# Fitting a nanobody to an acidic sheet

A glutamate lies in a run of alternating acidic residues along one strand of the target, a DUF4382 domain-containing protein from Roseivirga. The binder is a 118-residue nanobody whose variable loops are CDR1, CDR2 and CDR3. Every structure described here, and every gain, loss or tie, is computed rather than measured.

Target sequence: MKKLILSTFALLLVLSCSDEPAPFEAYPQTHDIRFTIEASDKRGSEIDLDIEGDNLDISWRSSSNDNLPLDISYPNTTVAYLTIATINYRDLSEVQVGVPFEPYTIKMTIRVDDEIVESKEVTISESGQVDFVNYSFQ

Starting nanobody: QVKLEESGGGLVQAGGSLRLSCAASGRWFVLYSYGWFRQTPGKERELVAAIHLLLDITHYADSVKGRFTISRDNAKSTVYLQMNSLKPEDTAVYYCAAGRRRRTFDYWGPGTQVTVSS

The predicted pose of the binder on its target:
């Protein structure tokens, strides 16, 4: 009786090596996703936002160079395992002959259900500089 | 759109190593998945290795597992294929490919020849 109980308990422990469900089984999930970009100076920019995953391909593309500050939300968005939310930024500051580039800062932030999940503050120090942030749903 | 150009192919003895490079030019290098394919005459292209840059997930064909490694350098917008322990059956034209969707490759380089002699 004691050996049988121990063998059953040991088998359950081996079969249950993790208390948590596999990340795949926790999906799909529904979330509010929000993208923001703050800047220390008003500069021209090119911005791409993406939410991409299985059967999901949401995109936003800047249509002009006047995009800062940016604040765009995708409420009630159903995502699959390993869906990725991304902000891509490129500087389009005006270039003037003989004028040195004036550095500025941007802060790119991704929020999921009002919580910051990724944030990056970067100094833009040359014309055409690019940067990005991303968050994966795992 | 992205443009791809392979380099690093050549002739190598069996057991040797080569490193292939795929230089990508265009908008947003990190948004693409990249793959190395190879083709011998009269056969269809086969996937050798793939990488999803943002997820940092890799995949390898069974025939190259443990011998080949796909990697990247974001600052240089370049994807690599390190090929070790090369065999004569690895002889092929190697192509770099890229795509925005995870399992599709829409953009292709011109290819680079790899020849492994016995």
């Amino acid at each position: 009786m004691k050996k049988l109980i121990l063998s059953t308990f040991a088998l359950l422990l081996v079969l249950s090596c993790s208390d948590e469900p596999a990340p795949f089984e926790a999906y799909p999930q529904t979330h509010d996703i929000r993208f923001t970009i703050e800047a220390s100076d008003k500069r021209g920019s090119e911005i791409d936002l993406d939410i991409e995953g299985d059967n999901l391909d949401i995109s936003w593309r800047s249509s002009s160079n006047d995009n800062l500050p940016l604040d765009i939300s995708y409420p009630n968005t159903t995502v699959a395992y390993l869906t990725i939310a991304t902000i891509n930024y490129r500087d389009l500051s005006e270039v003037q002959v003989g004028v040195p580039f004036e550095p500025y800062t941007i802060k790119m932030t991704i929020r999921v259900d009002d919580e910051i999940v990724e944030s990056k503050e970067v100094t833009i120090s040359e014309s055409g500089q690019v940067d990005f942030v991303n968050y994966s749903f795992q | 759109q992205v443009k791809l150009e392979e380099s690093g192919g050549g002739l190598v003895q069996a057991g040797g190593s080569l490193r292939l490079s795929c230089a990508a030019s265009g908008r947003w290098f990190v948004l693409y998945s990249y793959g190395w394919f190879r083709q011998t005459p009269g056969k269809e292209r086969e996937l050798v290795a793939a990488i999803h840059l943002l997820l940092d997930i890799t995949h390898y064909a069974d025939s190259v597992k443990g011998r080949f490694t796909i990697s990247r350098d974001n600052a240089k917008s370049t994807v690599y294929l390190q090929m070790n322990s090369l065999k004569p059956e690895d002889t092929a034209v190697y192509y770099c490919a890229a795509g925005r969707r995870r399992r599709t490759f829409d953009y292709w380089g011109p290819g680079t020849q790899v020849t492994v002699s016995s």

Numbering runs sequentially along each chain and follows no antibody scheme. Each design is made from, and compared with, the best so far, called the incumbent. The starting nanobody cannot be placed reliably on the target.

## The CDR2 and CDR3 loops

The H52→R variant, altered in CDR2, is expected to bind less tightly than the incumbent. Neither molecule has a dependable pose, so contacts cannot explain the difference. Histidine stays.

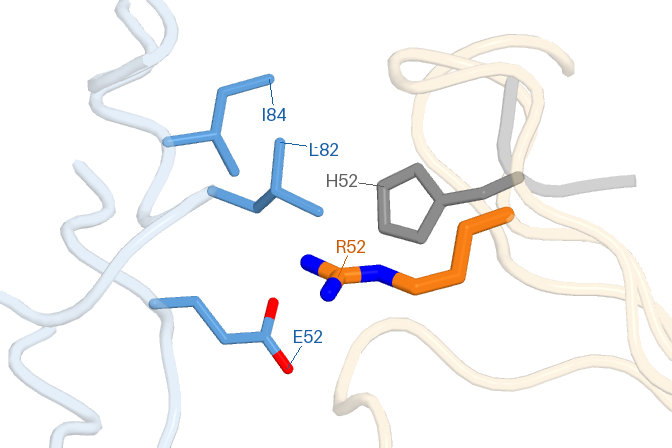
H52→R near target E52, L82 and I84, with the old side chain gray, the new one orange and target residues blue. Dashes in these pictures mark polar contacts in a single prediction; the text follows the consensus of the predictions, so the two can differ.

Introduced into CDR3, R101→T is a predicted improvement for binding. A credible pose emerges, with the threonine resting against target E52. Arginine might seem the natural partner for an acidic surface, but a shorter side chain may fit this spot more easily. This design becomes the incumbent.

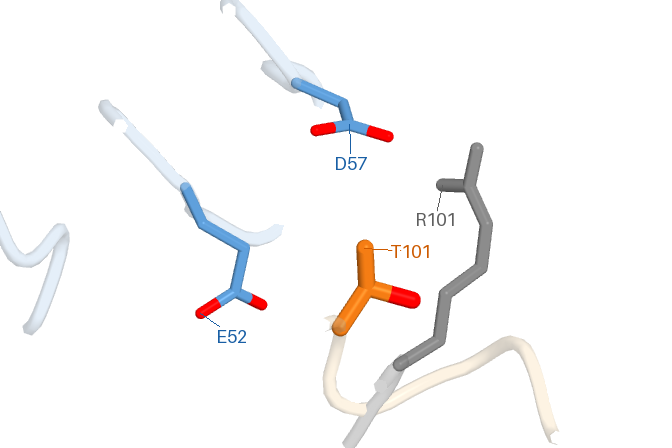
R101→T with target E52 and D57.

## CDR1 and the acidic patch under CDR3

When R27→Y and T101→N are made together, modelled recognition of the target improves greatly. In CDR1, R27 lies against target V130 and hydrogen-bonds to the backbone of target G128, but its positive charge is close to that of target R90. Tyrosine removes this likely repulsion and instead packs against R90 and hydrogen-bonds to it.

In CDR3, asparagine keeps the contact with target E52 and adds a hydrogen bond to target D57, while binder R103 loses its salt bridge to target D54. Both mutations are carried forward, and neither can be credited alone.

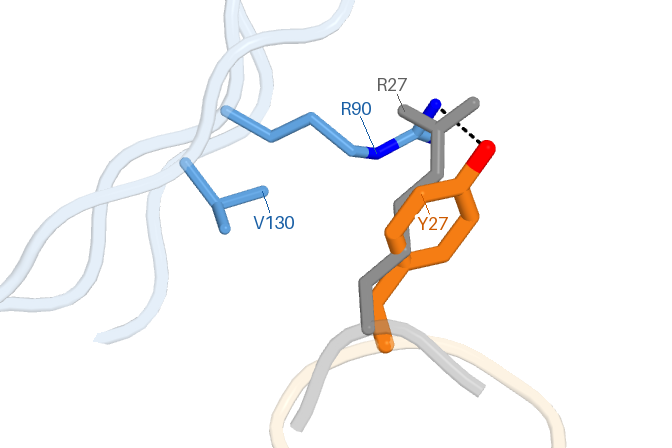
R27→Y with target R90 and V130, the old binder laid onto the new pose.

The nanobody carrying R103→V is predicted to underperform the incumbent. Arginine hydrogen-bonds to the backbone of target D54, and its main chain pairs with that of target L6. Valine loses these bonds and only grazes target L4. The neighbouring binder R102 also loses its salt bridge to D54, and a new contact between binder H52 and target I84 apparently does not compensate.

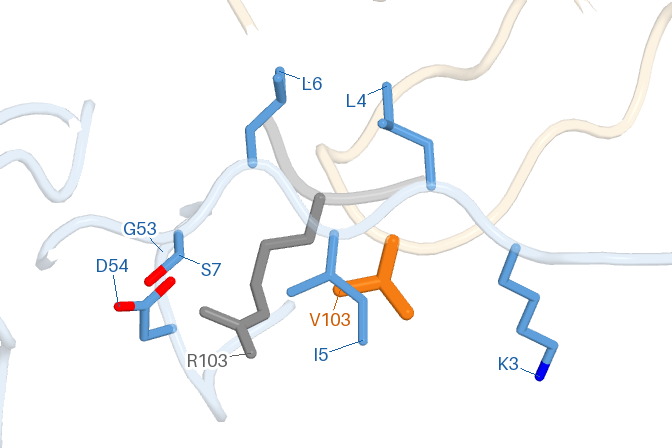
R103→V with target L4, L6, G53 and D54.

With R102→V, computed binding is far looser, and no reliable pose remains. The arginine forms salt bridges with target E52 and D54, hydrogen-bonds to the backbones of target E52 and L82, and lies against target F9 and G53. A short hydrocarbon side chain cannot reproduce this polar network, which suggests that R102 anchors the loop.

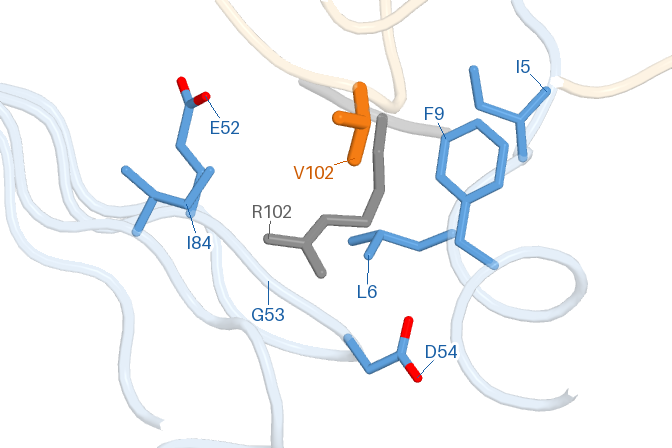
R102→V with target F9, E52, G53 and D54.

## The hydrophobic flank beside CDR2

The prediction for I57→F is a setback. Isoleucine contacts target F9, whereas the larger ring contacts target L13 and L82. One hydrophobic contact is traded for others, and the contacts alone do not show why the trade is unfavorable.

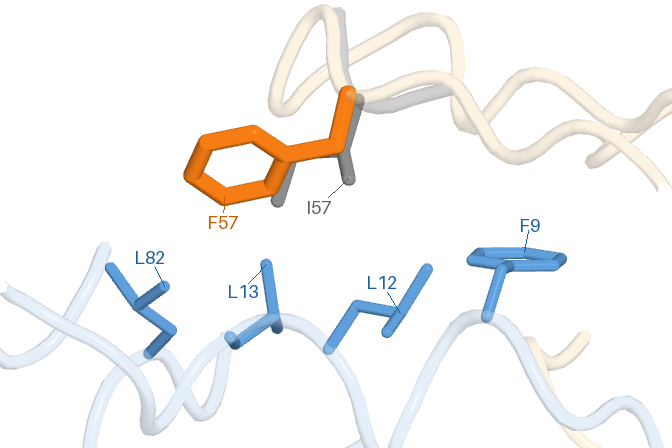
I57→F with target F9, L12, L13 and L82.

## Charged residues across the sheet

The N101→R variant is expected to bind much less tightly than the incumbent. Asparagine's hydrogen bond to target D57 gives way to salt bridges with target D50 and D57, and binder R103 regains its bridge to target D54. However, the new arginine approaches the like charge of target R61, and the pose shifts. Binder H52 and the backbone of binder R102 both lose hydrogen bonds to target E52. As the starting sequence also suggests, a long cation here seems to cost more than it brings.

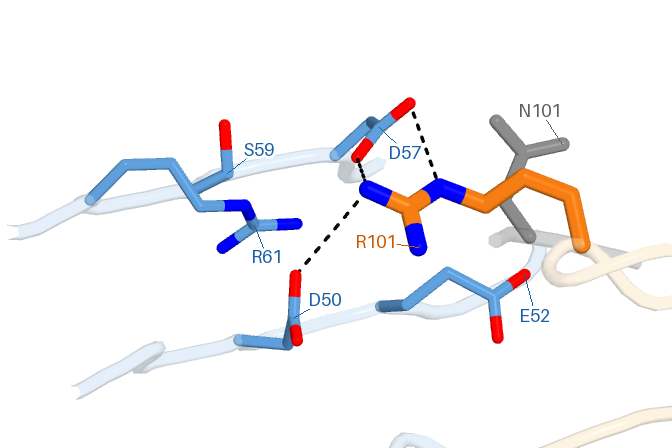
N101→R with target D50, E52, D57 and R61.

Placed in CDR1, Y27→E is a predicted setback for binding. Glutamate forms a salt bridge with target R90 in place of tyrosine's hydrogen bond and packing, and binder H52 gains contact with target I84. The charge pair may not repay the lost packing and the cost of stripping water from a carboxylate.

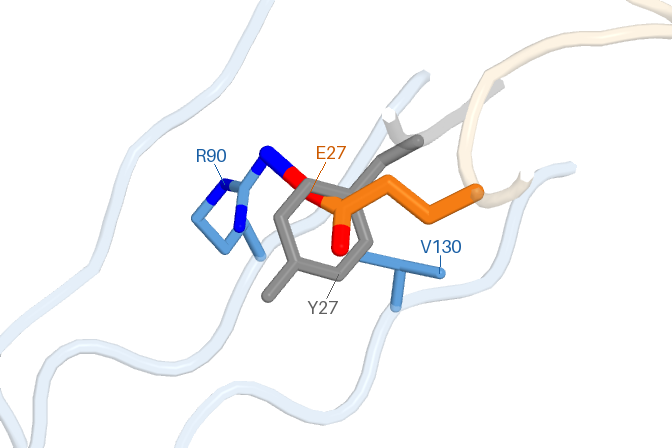
Y27→E with target R90 and V130, the old binder laid onto the new pose.

## Nonpolar contacts of CDR2

If A50→G is made, modelled recognition continues essentially unaltered. Removing the methyl group leaves little contact with target F9, while binder H52 picks up target I84. The methyl appears dispensable, but the incumbent keeps its place and its alanine.

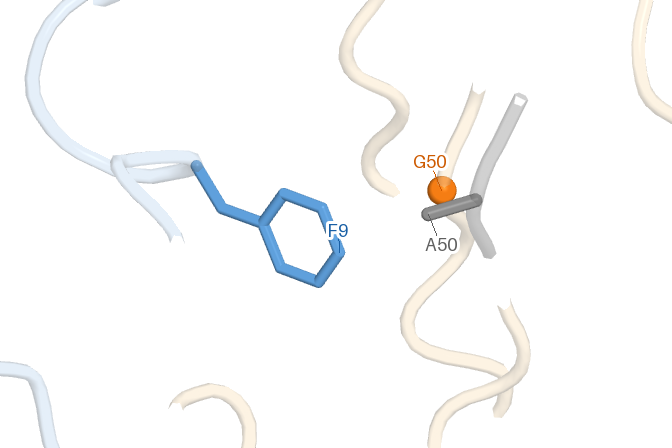
A50→G with target F9.

The design carrying L55→I and N101→D is predicted to fall far short of the incumbent, and has no trustworthy pose. In the incumbent, L55 rests on target I84 and N101 hydrogen-bonds to target D57. Aspartate would put a negative charge among carboxylates, and isoleucine branches closer to the backbone than leucine. Either mutation, or both, could be responsible.

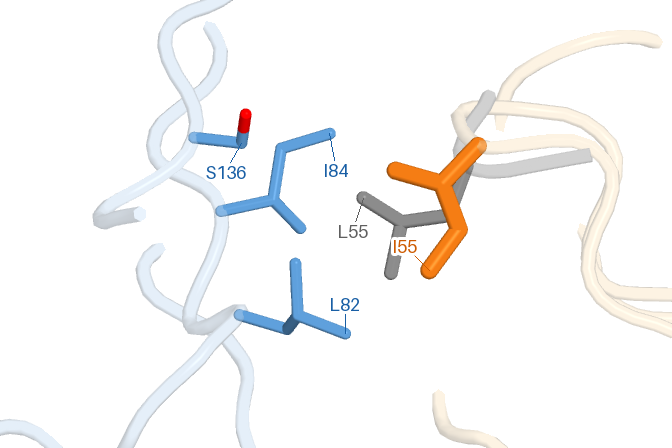
L55→I with target L82, I84 and S136, the variant laid onto the earlier pose.

## The strands beneath CDR1 and CDR3

With F29→P and R103→H, computed binding is tighter. Phenylalanine has no steady partner, and proline only brushes target D48. Histidine exchanges arginine's bonds to target L6 and D54 for hydrogen bonds to the backbones of target G53 and L56, and settles against target D54 and D57.

The pose shifts, so that binder W28 hydrogen-bonds to target E46, and binder V30 and Y32 meet target N88 and T86, respectively. Binder Y27, V30 and L31 give up their respective packing against target R90, F132 and N88. The gain belongs to the pair of mutations, and both enter the incumbent.

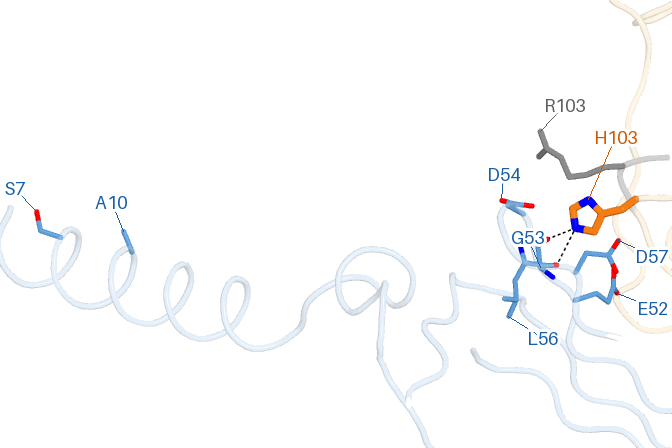
R103→H with target G53, D54, L56 and D57.

For R100→P with N101→G, the prediction is a large setback. R100, although close to target R61, forms a salt bridge with target D48, whereas proline merely skims target N88. Glycine loses asparagine's hydrogen bond to target D57 and scarcely reaches target E52. The pose moves, and CDR1 loses contacts with target E46 and N88. Both mutations also alter backbone flexibility, so loop shape may contribute.

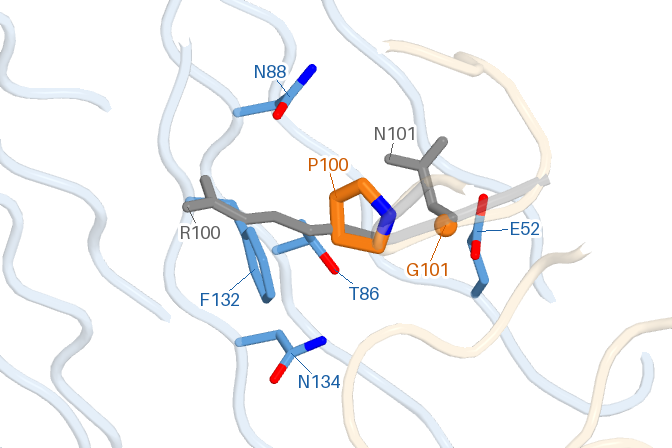
R100→P and N101→G with target E52, T86 and N88, the old binder laid onto the new pose.

The variant with Y27→S and R100→E is expected to bind much less tightly than the incumbent, and cannot be placed with confidence. Serine removes the ring that now rests on target V130. Glutamate reverses the charge facing target D48, which plausibly turns attraction into repulsion despite the nearby target R61. The two effects cannot be separated.

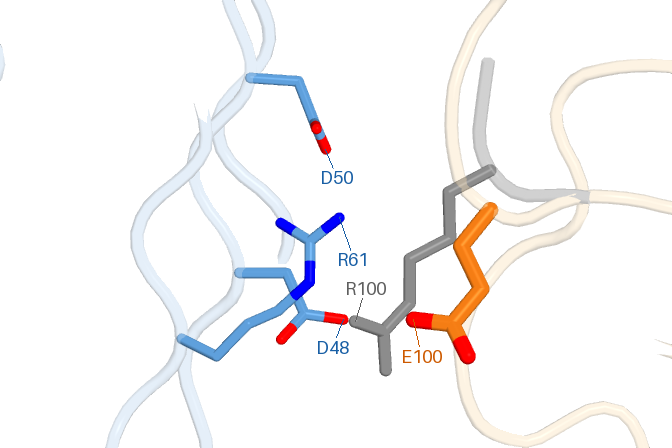
R100→E with target D48, D50 and R61, the variant laid onto the earlier pose.

Introduced alone, R102→G is a severe setback for predicted binding. The network around target E52, D54 and L82 disappears, leaving faint contacts with target L4, I5, L6 and F9. The pose shifts, and CDR1 gains some packing but loses the hydrogen bond from W28 to target E46. Together with the valine result, this supports an anchoring role for the arginine.

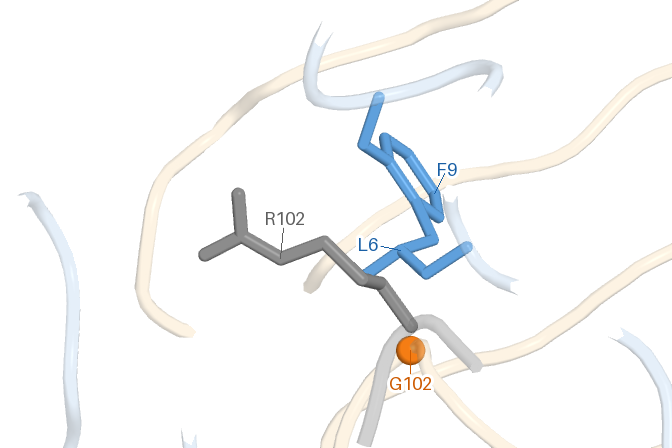
R102→G with target L6 and F9, the old binder laid onto the new pose.

## The rim beside CDR1

When Y27→R and F105→Y are made together, modelled recognition improves. Binder position 27 trades packing against target V130 for a salt bridge with target E126, while neither residue at binder position 105 touches the target steadily. Arginine lies near target R90 in the earlier pose, so the intervening shift may have given it a more suitable neighbour. An indirect contribution from Y105 remains possible, and both mutations are kept.

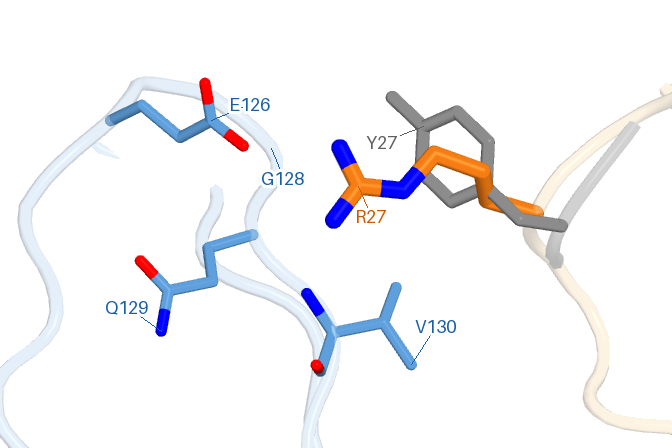
Y27→R with target E126, G128, Q129 and V130.

## The whole interface

This last design is the best overall, with a confidently modelled interface and far better predicted binding than the start. Its net mutations are F29→P, R101→N, R103→H and F105→Y, since position 27 has returned to arginine.

Final nanobody: QVKLEESGGGLVQAGGSLRLSCAASGRWPVLYSYGWFRQTPGKERELVAAIHLLLDITHYADSVKGRFTISRDNAKSTVYLQMNSLKPEDTAVYYCAAGRNRHTYDYWGPGTQVTVSS

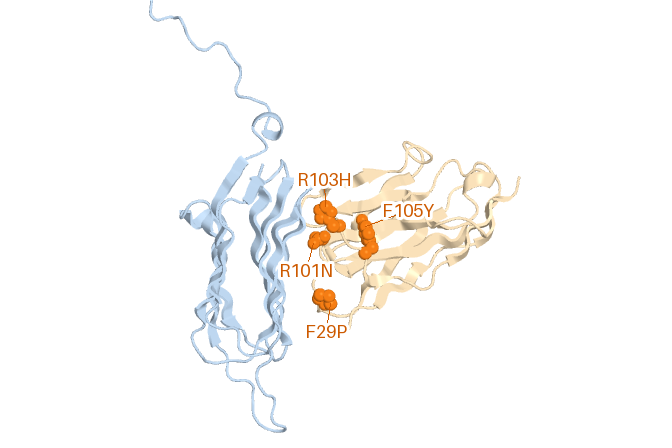
The final complex, with the target pale blue, the binder pale orange and side chains that differ from the start as orange spheres.

The predictions favor a polar CDR3 with precisely placed positive charge. The firmest preference is for arginine at 102, bridging target E52 and D54. Arginine at 100 pairs with target D48, though it is only ever changed alongside another residue. Between them, position 101 suits a compact, neutral side chain such as asparagine, which in the final model hydrogen-bonds to target D50 and D57. Position 103 suits a side chain, such as histidine, that can bond to the target backbone.

In CDR1, the favored arrangement spreads W28 across the target surface around E46, N88 and R90, with binder V30 and Y32 against target N88. The choice between arginine and tyrosine at 27 appears to depend on the pose. In CDR2, H52 hydrogen-bonds to target E52, and the leucines at 54 and 55 cover target I84.

The predictions argue against valine or glycine at 102, arginine at 52 or 101, valine at 103, phenylalanine at 57 and glutamate at 27. Paired mutations also cast doubt on acidic residues at 100 or 101, and on proline and glycine there. A new salt bridge is best judged together with the packing and hydrogen bonds it displaces.